Antibody Fv design against bacterial ribosomal protein bS18

Target, small ribosomal subunit protein bS18: MRNAGGAKHCRFTQNPELVKEIDYKNTNFLRKFITERGKILPSRISGNSAKYQRLVSREIRKARTMALLPYCATEY

Starting Fv: VH: QVQLVQSGAEVKKPGASVKVSCKASGYTFTYFNIHWVRQAPGQGLEWMGYIAPAIGETKYNEKFRGKATMTSDTSASTAYMELSSLRSDDTAVYYCARNGNQRSAFLYWGQGTTVTVSS VL: DIVMTQSPSTLSASVGDRVTITCKASQDIYNDLAWYQQKPGKAPKLLISDGNILQSGVPSRFSGSGSGTEFTLTISSLQPDDFATYFCQQDVSSPYTFGQGTKLEIK

Here is the predicted structure of the unmutated complex.
């Protein structure tokens, strides 16, 4: 279970090197920020700052467009 | 149910190459990367890399760059790993693995393919 | 590369014992740690993901705890079926490295 939280434990603020992992082709990493039903986790659950939540969301949506990730569980 | 079925054991001489297959079933093949993990006799597990089948993109552990080549055939739902210029220290069990639906940890594993390199 | 160090390397215990295995990461891995069980001749089996999430079908005597750089796997009452080697793995960033393993033996 992922702990709720705000920017104080945002991994991307703590370790900027991880920003390179936010890439639509890196679906293994992006899945950390998706629910079991395939929806994007809200920032209070993901722990991402607003900046990095927007970036993660953008790359997830791009991956969906490229058929690398489903939009929801019903696409399995 | 998700299954990963690997090709059978191989015995090779130094300098040869080998291509291990991993046939996936029970899910949409292009939605998940296939990872490869090596285990030398009596040793621990080493992540070798992955292939993203939808786009053919690979990511390698630098230790295995140049040794391993990962490919896939989406129409056959099969991932491949080719090991080149085999040496005796390439003797190992090679596993393919896939993460769970919502997690990155490896929930599904192939049965393993033993590659033995002997002179 | 993130180095994962397990302790102990070998652990001897009796049926019914509480067993704890430790995994340390060389840098912060948040909660991105998995525990696997492996029996001889078999593929690894995922026990715990994300530090503390028990996988379906895994007995409740297994539990995980920790965050950041130090994680533990606990078996609350050791059973004969638990003889195996246990591996931790970080999945924060590639290469997705494993610990060296902990072999659990019955006295």
């Amino acid at each position: 279970m992922r702990n709720a939280g705000g920017a104080k434990h945002c991994r991307f603020t703590q370790n900027p090197e991880l920003v390179k992992e936010i890439d639509y082709k890196n679906t293994n990493f992006l899945r950390k920020f998706i629910t079991e039903r395939g929806k994007i986790l809200p920032s209070r659950i993901s722990g991402n700052s607003a900046k990095y939540q927007r970036l993660v969301s953008r790359e997830i949506r791009k991956a969906r467009t490229m058929a690398l990730l489903p939009y929801c569980a019903t696409e399995y | 149910q998700v299954q990963l079925v690997q090709s059978g054991a191989e015995v090779k001489k130094p300098g040869a190459s080998v291509k291990v297959s991993c046939k996936a079933s029970g899910y949409t093949f292009t939605y998940f990367n296939i990872h490869w993990v090596r285990q030398a006799p009596g040793q621990g597990l080493e992540w070798m890399g992955y292939i993203a089948p939808a786009i053919g993109e690979t990511k390698y552990n630098e230790k295995f760059r140049g040794k391993a080549t990962m490919t896939s055939d989406t129409s056959a739902s099969t991932a491949y790993m080719e090991l080149s210029s085999l040496r005796s220290d390439d003797t190992a069990v090679y596993y393919c693995a896939r993460n769970g639906n919502q997690r990155s940890a490896f929930l599904y594993w192939g049965q393993g393919t033993t590659v033995t390199v002997s002179s | 590369d993130i180095v994962m160090t397990q302790s102990p390397s070998t652990l001897s215990a009796s049926v019914g014992d509480r067993v704890t295995i430790t995994c340390k990461a060389s840098q912060d891995i948040y909660n991105d740690l998995a525990w696997y069980q492996q029996k001889p001749g078999k593929a690894p089996k995922l026990l715990i993901s994300d530090g503390n999430i028990l996988q379906s079908g895994v007995p409740s005597r297994f539990s995980g705890s920790g965050s950041g750089t130090e994680f533990t796997l606990t078996i609350s009452s050791l059973q004969p079926d638990d003889f195996a080697t246990y591996f931790c793995q970080q999945d924060v960033s590639s290469p997705y490295t494993f610990g060296q393993g902990t072999k659990l033996e019955i006295k």

Binder residues carry the prefix HC (heavy chain) or LC (light chain), and unprefixed residues belong to the target. Numbering is sequential along each chain, with no antibody scheme applied. In the starting complex, CDR-H1 covers the nonpolar stretch from Ala67 to Pro70, CDR-H2 lies against Lys25, and CDR-H3 reaches Asn28, Arg31, Lys32, Thr35 and Glu36. The light chain mainly faces Arg11, Leu18 and Lys32.

Every structure and binding outcome here comes from computational prediction, not measurement. Each step is compared with the parent, the best design up to that point.

1. LC I53A shortens a CDR-L2 isoleucine that rests against Met1. Were the binder to take on this edit, the predicted result would be essentially no change in binding. The alanine has no lasting contact, which suggests that touching the target's N-terminus is worth little. The parent stays.

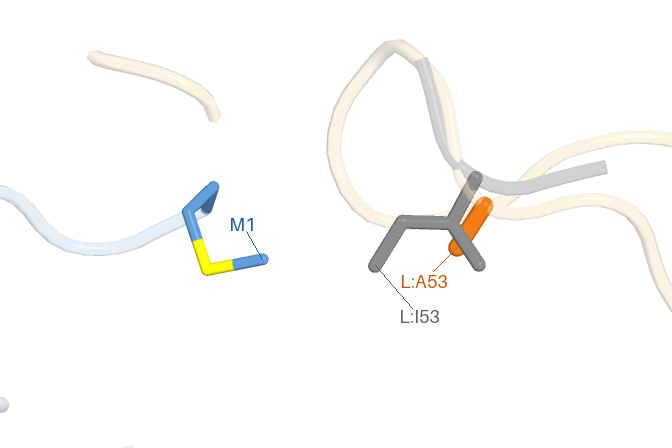
LC I53A beside Met1, with the old side chain in gray, the new one in orange and the target in blue. Here and below, any dashes link polar atoms that lie close in one sampled model; the text goes by what most predictions agree on, which may be fewer bonds.

2. HC Y31G removes a CDR-H1 ring that lies across Ala67, Leu68, Leu69 and Pro70, at a position whose backbone hydrogen-bonds to Arg31. According to the prediction, the edit makes the binder worse at holding the target. The backbone bond survives, but the nonpolar contacts go, and new hydrogen bonds elsewhere to Lys25 and Glu21 do not compensate. Burial of this patch is probably what the tyrosine contributes. The edit is dropped.

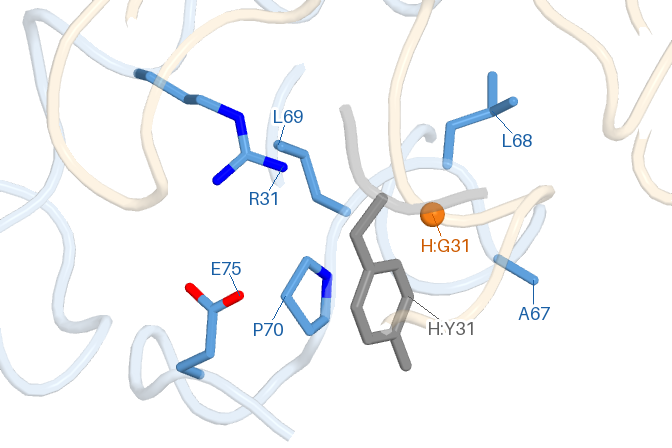
HC Y31G with Arg31 and Ala67 to Pro70.

3. HC S104R replaces a CDR-H3 serine that touches Asn28 and hydrogen-bonds to Lys32. Modelled in complex with the target, the variant is seemingly a weaker binder. The arginine reaches Asn28 and Phe29 but sits near Arg11, and LC Asp91 loses its hold on Lys32. Despite new salt bridges elsewhere, positive charge appears to suit this basic surface poorly. The serine stays.

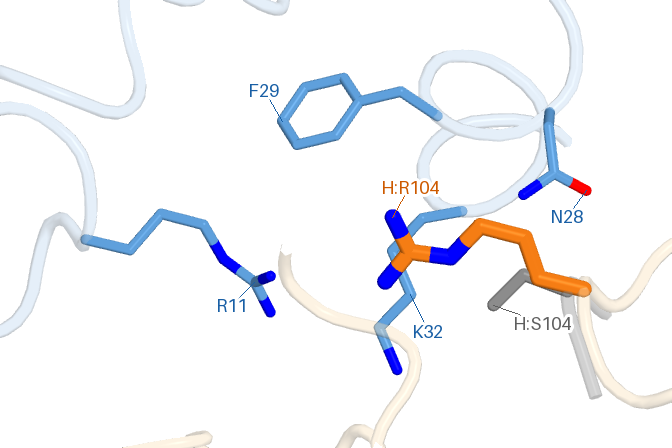
HC S104R among Arg11, Asn28, Phe29 and Lys32.

4. HC T30R alters a CDR-H1 threonine that grazes Ala67 and Leu68, and HC N101Q lengthens a CDR-H3 asparagine whose backbone bonds to Arg31. In a word, predicted binding is better. HC Arg30 hydrogen-bonds to the Ala67 backbone, while HC Gln101 keeps the Arg31 bond and extends to Glu36 and Ala73. Extra reach at either position could explain the gain. This variant becomes the parent.

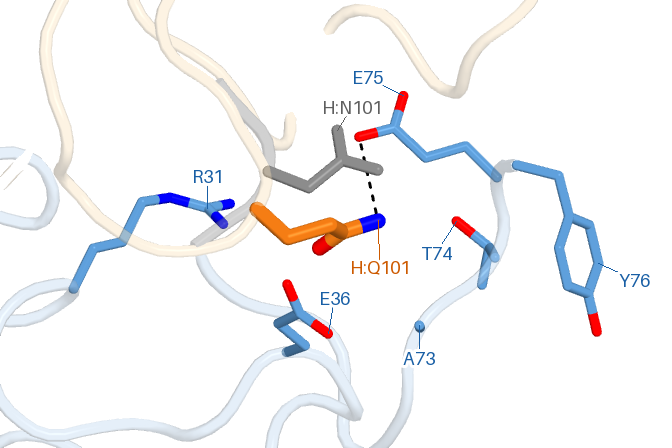
HC N101Q with Arg31, Glu36 and Ala73 to Tyr76.

5. HC T28Y, at a position with no regular contact, comes with LC Y30F, LC D32K and LC D91G. In the parent, LC Tyr30 leans on Arg11, LC Asp32 forms salt bridges with Arg11 and Lys32, and LC Asp91 also pairs with Lys32. The variant is expected to bind far less avidly than the parent. It has no reliable placement, so new contacts cannot be read. Reversing one negative charge and deleting another beside basic residues is a plausible cause, though no edit is isolated. All are dropped.

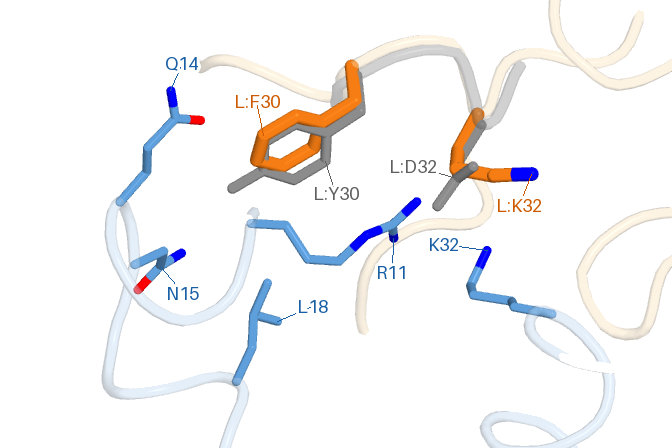
LC Y30F and LC D32K, laid onto the parent's pose, near Arg11, Leu18 and Lys32.

6. HC R98W replaces an arginine at the base of CDR-H3 that has no persistent target contact, and LC D32E lengthens the CDR-L1 aspartate bridging Arg11 and Lys32. Here the computed call is that binding is sharply down. The complex is too uncertain for contacts to explain why. Tryptophan may disturb the loop, or glutamate may misplace the charge. Neither edit is kept.

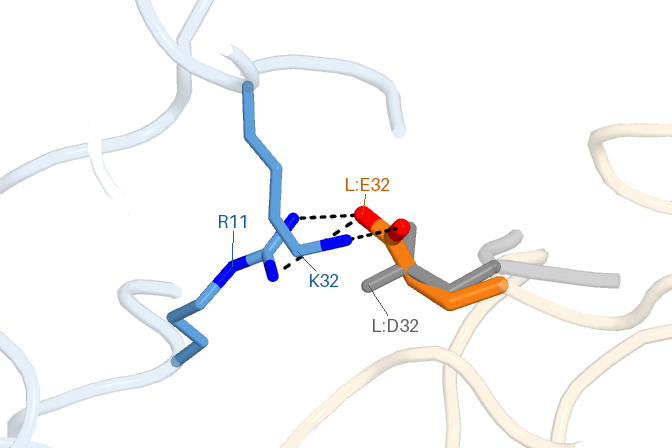
LC D32E with Arg11 and Lys32.

7. HC F32Y, HC N33D, HC E57R and HC R98K come together. The phenylalanine contacts Arg31, the asparagine skims Thr27 and Asn28, the glutamate meets Lys25, and the arginine has no stable target partner. Were the binder to adopt these edits, predicted binding would stay about level. HC Arg57 adds contact with Asn26, while the others behave much like their predecessors. The set seems tolerated, although opposing effects could cancel. The parent stays.

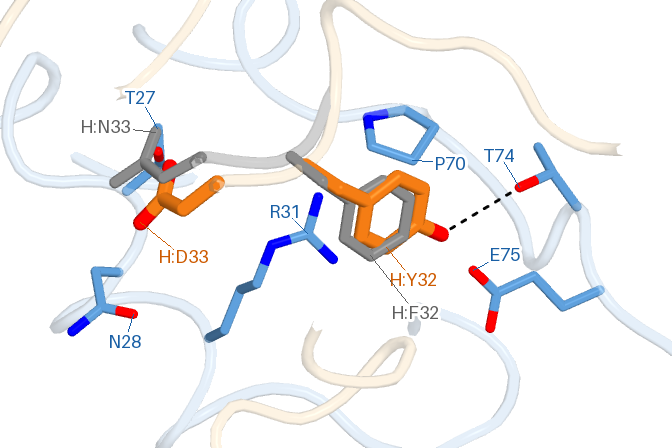
HC F32Y and HC N33D near Thr27, Asn28 and Arg31.

8. HC Y31K replaces the ring over Ala67 to Pro70, and HC E57S shortens the CDR-H2 glutamate beside Lys25. According to the prediction, the pair weakens the binder's hold. HC Ser57 still touches Lys25, but HC Lys31 keeps only the backbone bond to Arg31. The uncovered nonpolar patch is the likelier cause, as in step 2, though several contacts elsewhere also shift. Both edits are dropped.

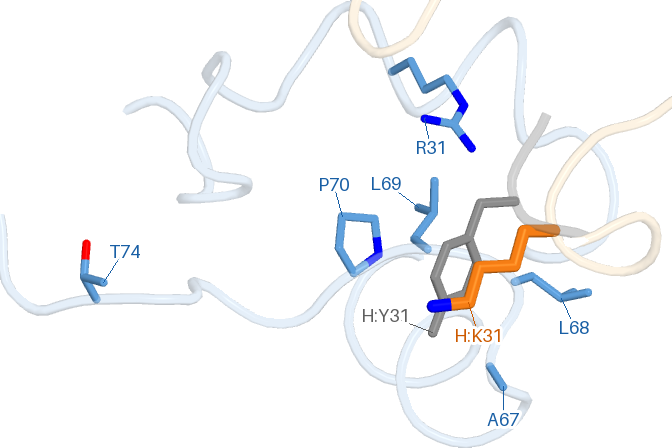
HC Y31K with Arg31, Ala67 to Pro70 and Thr74.

9. HC N99I replaces a CDR-H3 asparagine that only brushes Asn28 and Arg31. The modelled variant is seemingly a stronger binder. Isoleucine fits against both helix residues, although HC Tyr50 loses a hydrogen bond to Asn26. A branched nonpolar side chain probably fills this space better, since even arginine offers a hydrocarbon stem to rest on. The edit enters the parent.

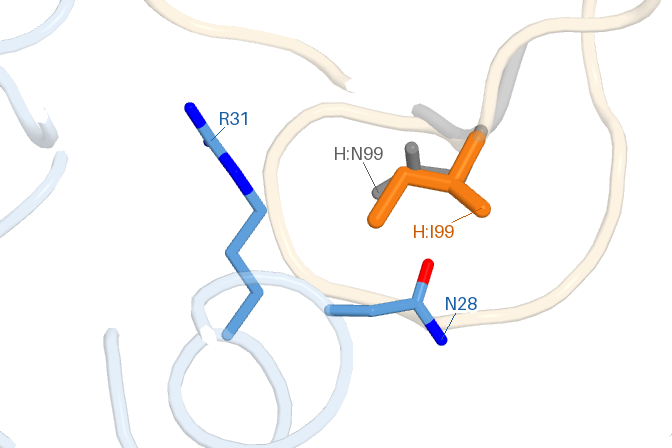
HC N99I with Asn28 and Arg31.

10. LC S93E puts an acid in place of a CDR-L3 serine in marginal contact with Glu21. Summed up in a word, the prediction is worse. The glutamate touches Leu18 and Glu21, and elsewhere a salt bridge that this parent makes between HC Arg98 and Glu75 disappears. That loss, or like charge near Glu21, may outweigh the added contact. The serine stays.

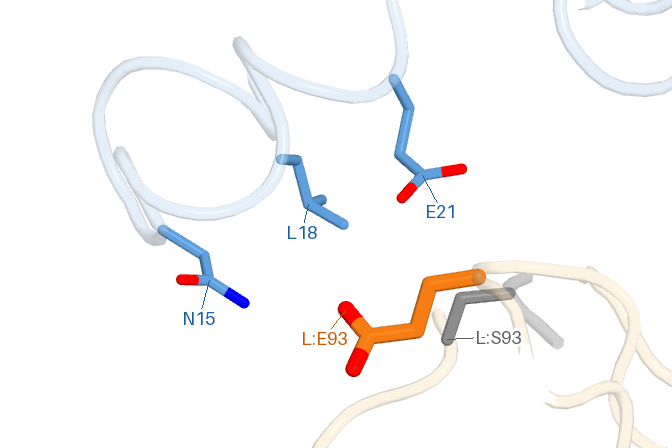
LC S93E with Asn15, Leu18 and Glu21.

11. HC Y31T and HC R98K alter the cover on Ala67 to Pro70 and the partner of Glu75. With them, LC Y30D replaces the ring against Arg11, and LC D32S removes the acid bridging Arg11 and Lys32. The variant is predicted to bind much less avidly than the parent. No dependable pose emerges, so the reason is uncertain, but disrupting the nonpolar and charged patches together would account for it. None of the edits is kept.

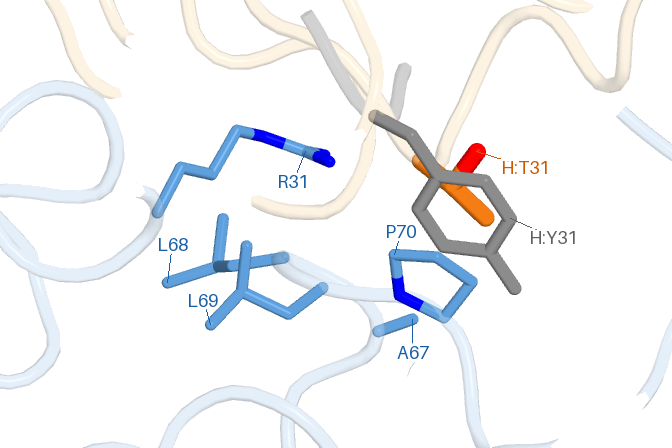
HC Y31T with Arg31 and Ala67 to Pro70.

12. HC R30T, a reversion, and HC A54G change residues that lie only loosely against Ala67 and Leu68 in this parent. HC E57Y replaces a glutamate now just grazing Lys25, and HC Q102Y replaces a glutamine that contacts Thr35 and Glu36 and bonds to the Ile34 backbone. The computed call is that binding is up. HC Tyr57 settles against Lys25, HC Tyr102 covers Thr35 and Glu36, HC Thr30 bonds to the Ala67 backbone, and HC Gly54 has no regular contact. HC Asn33 gains a hydrogen bond to the Lys25 backbone, and HC Gln101 to those of Thr74 and Glu75, while some bonds to Asn28 go. The broad rings may seat the loops better, but no single edit can be credited. All enter the parent.

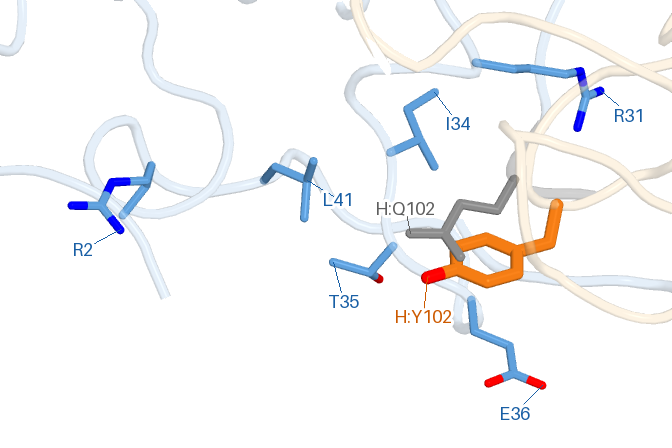
HC Q102Y near Arg31, Ile34, Thr35 and Glu36.

13. HC I99N reverts the isoleucine against Asn28 and Arg31, and LC S93N replaces the serine now resting on Glu21. Were the binder to take on both, the expected result would be weaker binding. HC Asn99 keeps Asn28 but loses Arg31, while LC Asn93 touches Leu18 and hydrogen-bonds to Glu17 and Lys20. Step 9 points to the missing isoleucine, though the light-chain edit may contribute. The parent stays.

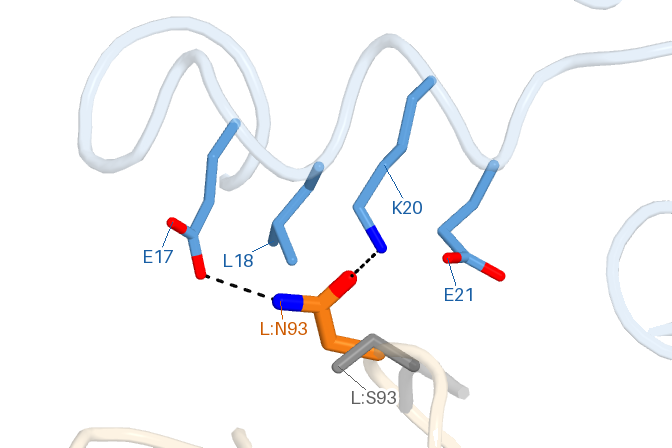
LC S93N with Glu17, Leu18, Lys20 and Glu21.

14. HC Y31G and HC F32A remove the rings that contact Ala67 to Pro70 and, next door, Arg31 and Glu75. LC Y30F alters the ring on Arg11 and Leu18, and LC S94N replaces a serine skimming Lys20 and Glu21. According to the prediction, the binder becomes far worse at holding the target. LC Phe30 keeps its contacts and LC Asn94 bonds to Glu21, but the edited CDR-H1 positions almost disengage, and the Glu75 salt bridge goes. Loss of the heavy-chain rings is the likeliest cause. The set is dropped.

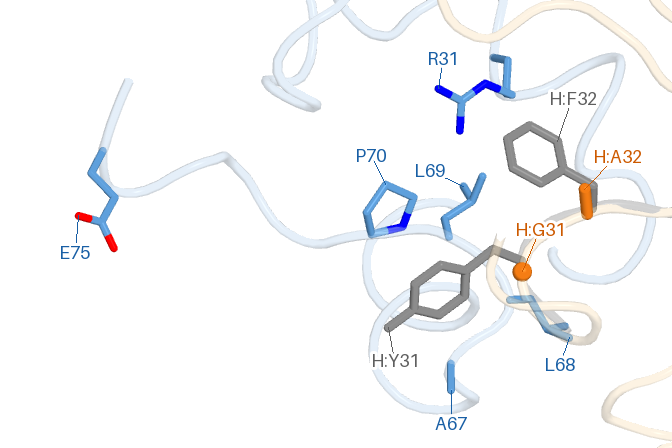
HC Y31G and HC F32A with Arg31, Ala67 to Pro70 and Glu75.

15. HC Y31G, HC I99T and HC Q101G shrink the side chains that meet Ala67 to Pro70, Asn28 and Arg31, and Ala73 to Glu75, respectively. LC S94N again replaces the serine near Lys20 and Glu21. Modelled with the target, this variant is seemingly a much weaker binder. Both glycines retain only their backbone bonds to Arg31, HC Thr99 touches just Asn28, and LC Asn94 bonds to Glu21. These hydrogen bonds apparently cannot make up for so much lost side-chain contact. The parent stays.

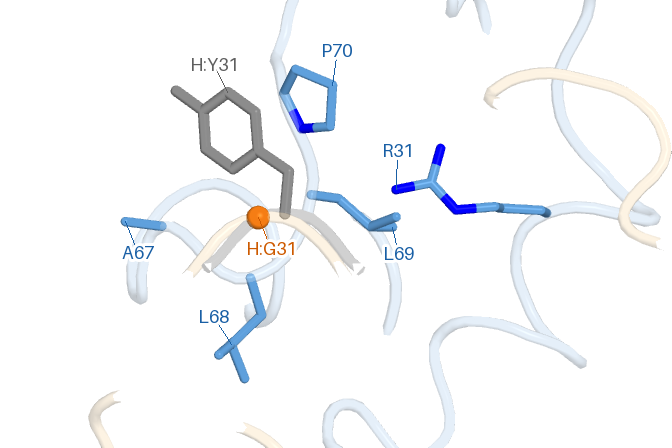
HC Y31G beside Arg31 and Ala67 to Pro70.

16. HC Q101I replaces the glutamine that contacts Ala73 and bonds to the backbones of Thr74 and Glu75, and LC Y30F takes the hydroxyl off the ring against Arg11 and Leu18. In a word, predicted binding is worse. The isoleucine keeps the backbone bond to Arg31 but trades its other contacts for Tyr76, and HC Arg98 loses Glu75. Because LC Phe30 preserves its contacts, the missing amide is the more probable cause, though it is not tested alone. Neither edit is kept.

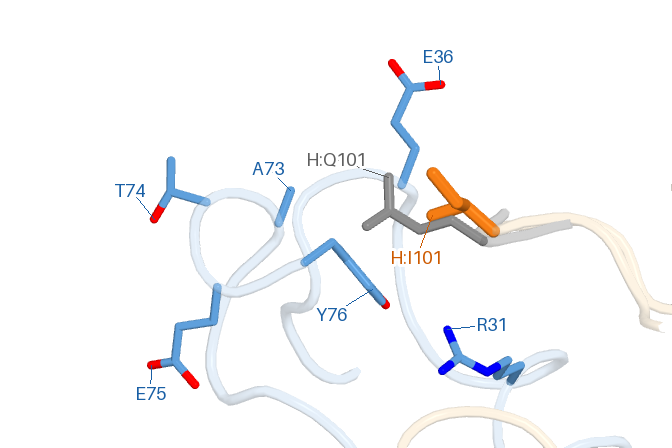
HC Q101I with Arg31, Glu36 and Ala73 to Tyr76.

The best design overall comes from step 12. It is predicted to bind far better than the start, with a confidently modelled interface. It carries HC A54G, HC E57Y, HC N99I, HC N101Q and HC Q102Y, with HC Thr30 restored and the light chain unchanged.

Final Fv: VH: QVQLVQSGAEVKKPGASVKVSCKASGYTFTYFNIHWVRQAPGQGLEWMGYIAPGIGYTKYNEKFRGKATMTSDTSASTAYMELSSLRSDDTAVYYCARIGQYRSAFLYWGQGTTVTVSS VL: DIVMTQSPSTLSASVGDRVTITCKASQDIYNDLAWYQQKPGKAPKLLISDGNILQSGVPSRFSGSGSGTEFTLTISSLQPDDFATYFCQQDVSSPYTFGQGTKLEIK

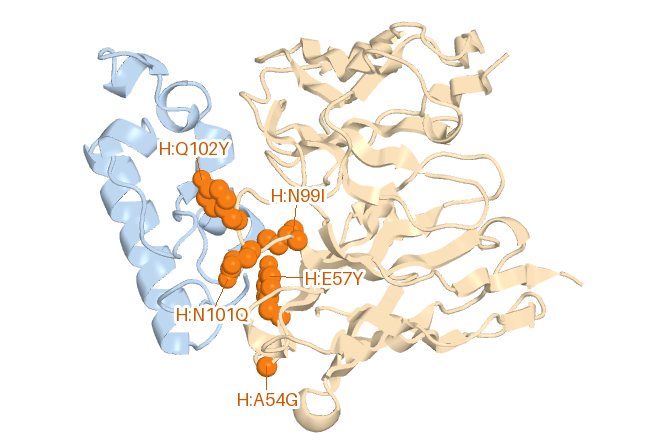
The whole final complex, with the target in pale blue, the binder in pale orange and side chains that differ from the start as orange spheres.

The predictions favor a heavy chain that fits closely around Arg31 and the neighboring nonpolar loop. The clearest needs, each supported by a lone edit, are a ring like HC Tyr31 over Ala67 to Pro70 and a branched nonpolar residue like HC Ile99 against Asn28 and Arg31. Combined edits also support a long amide like HC Gln101 to reach the target backbone, an aromatic like HC Phe32 beside Arg31, HC Tyr57 on Lys25, and HC Tyr102 on Thr35 and Glu36. On the light chain, the predictions favor keeping the acids LC Asp32 and LC Asp91 opposite the basic patch of Arg11 and Lys32, a ring like LC Tyr30 alongside, and the small LC Ser93 by Glu21. They disfavor positive charge near Arg11, an added acid beside Glu21, and giving up central side-chain contacts, even when new hydrogen bonds appear at the rim.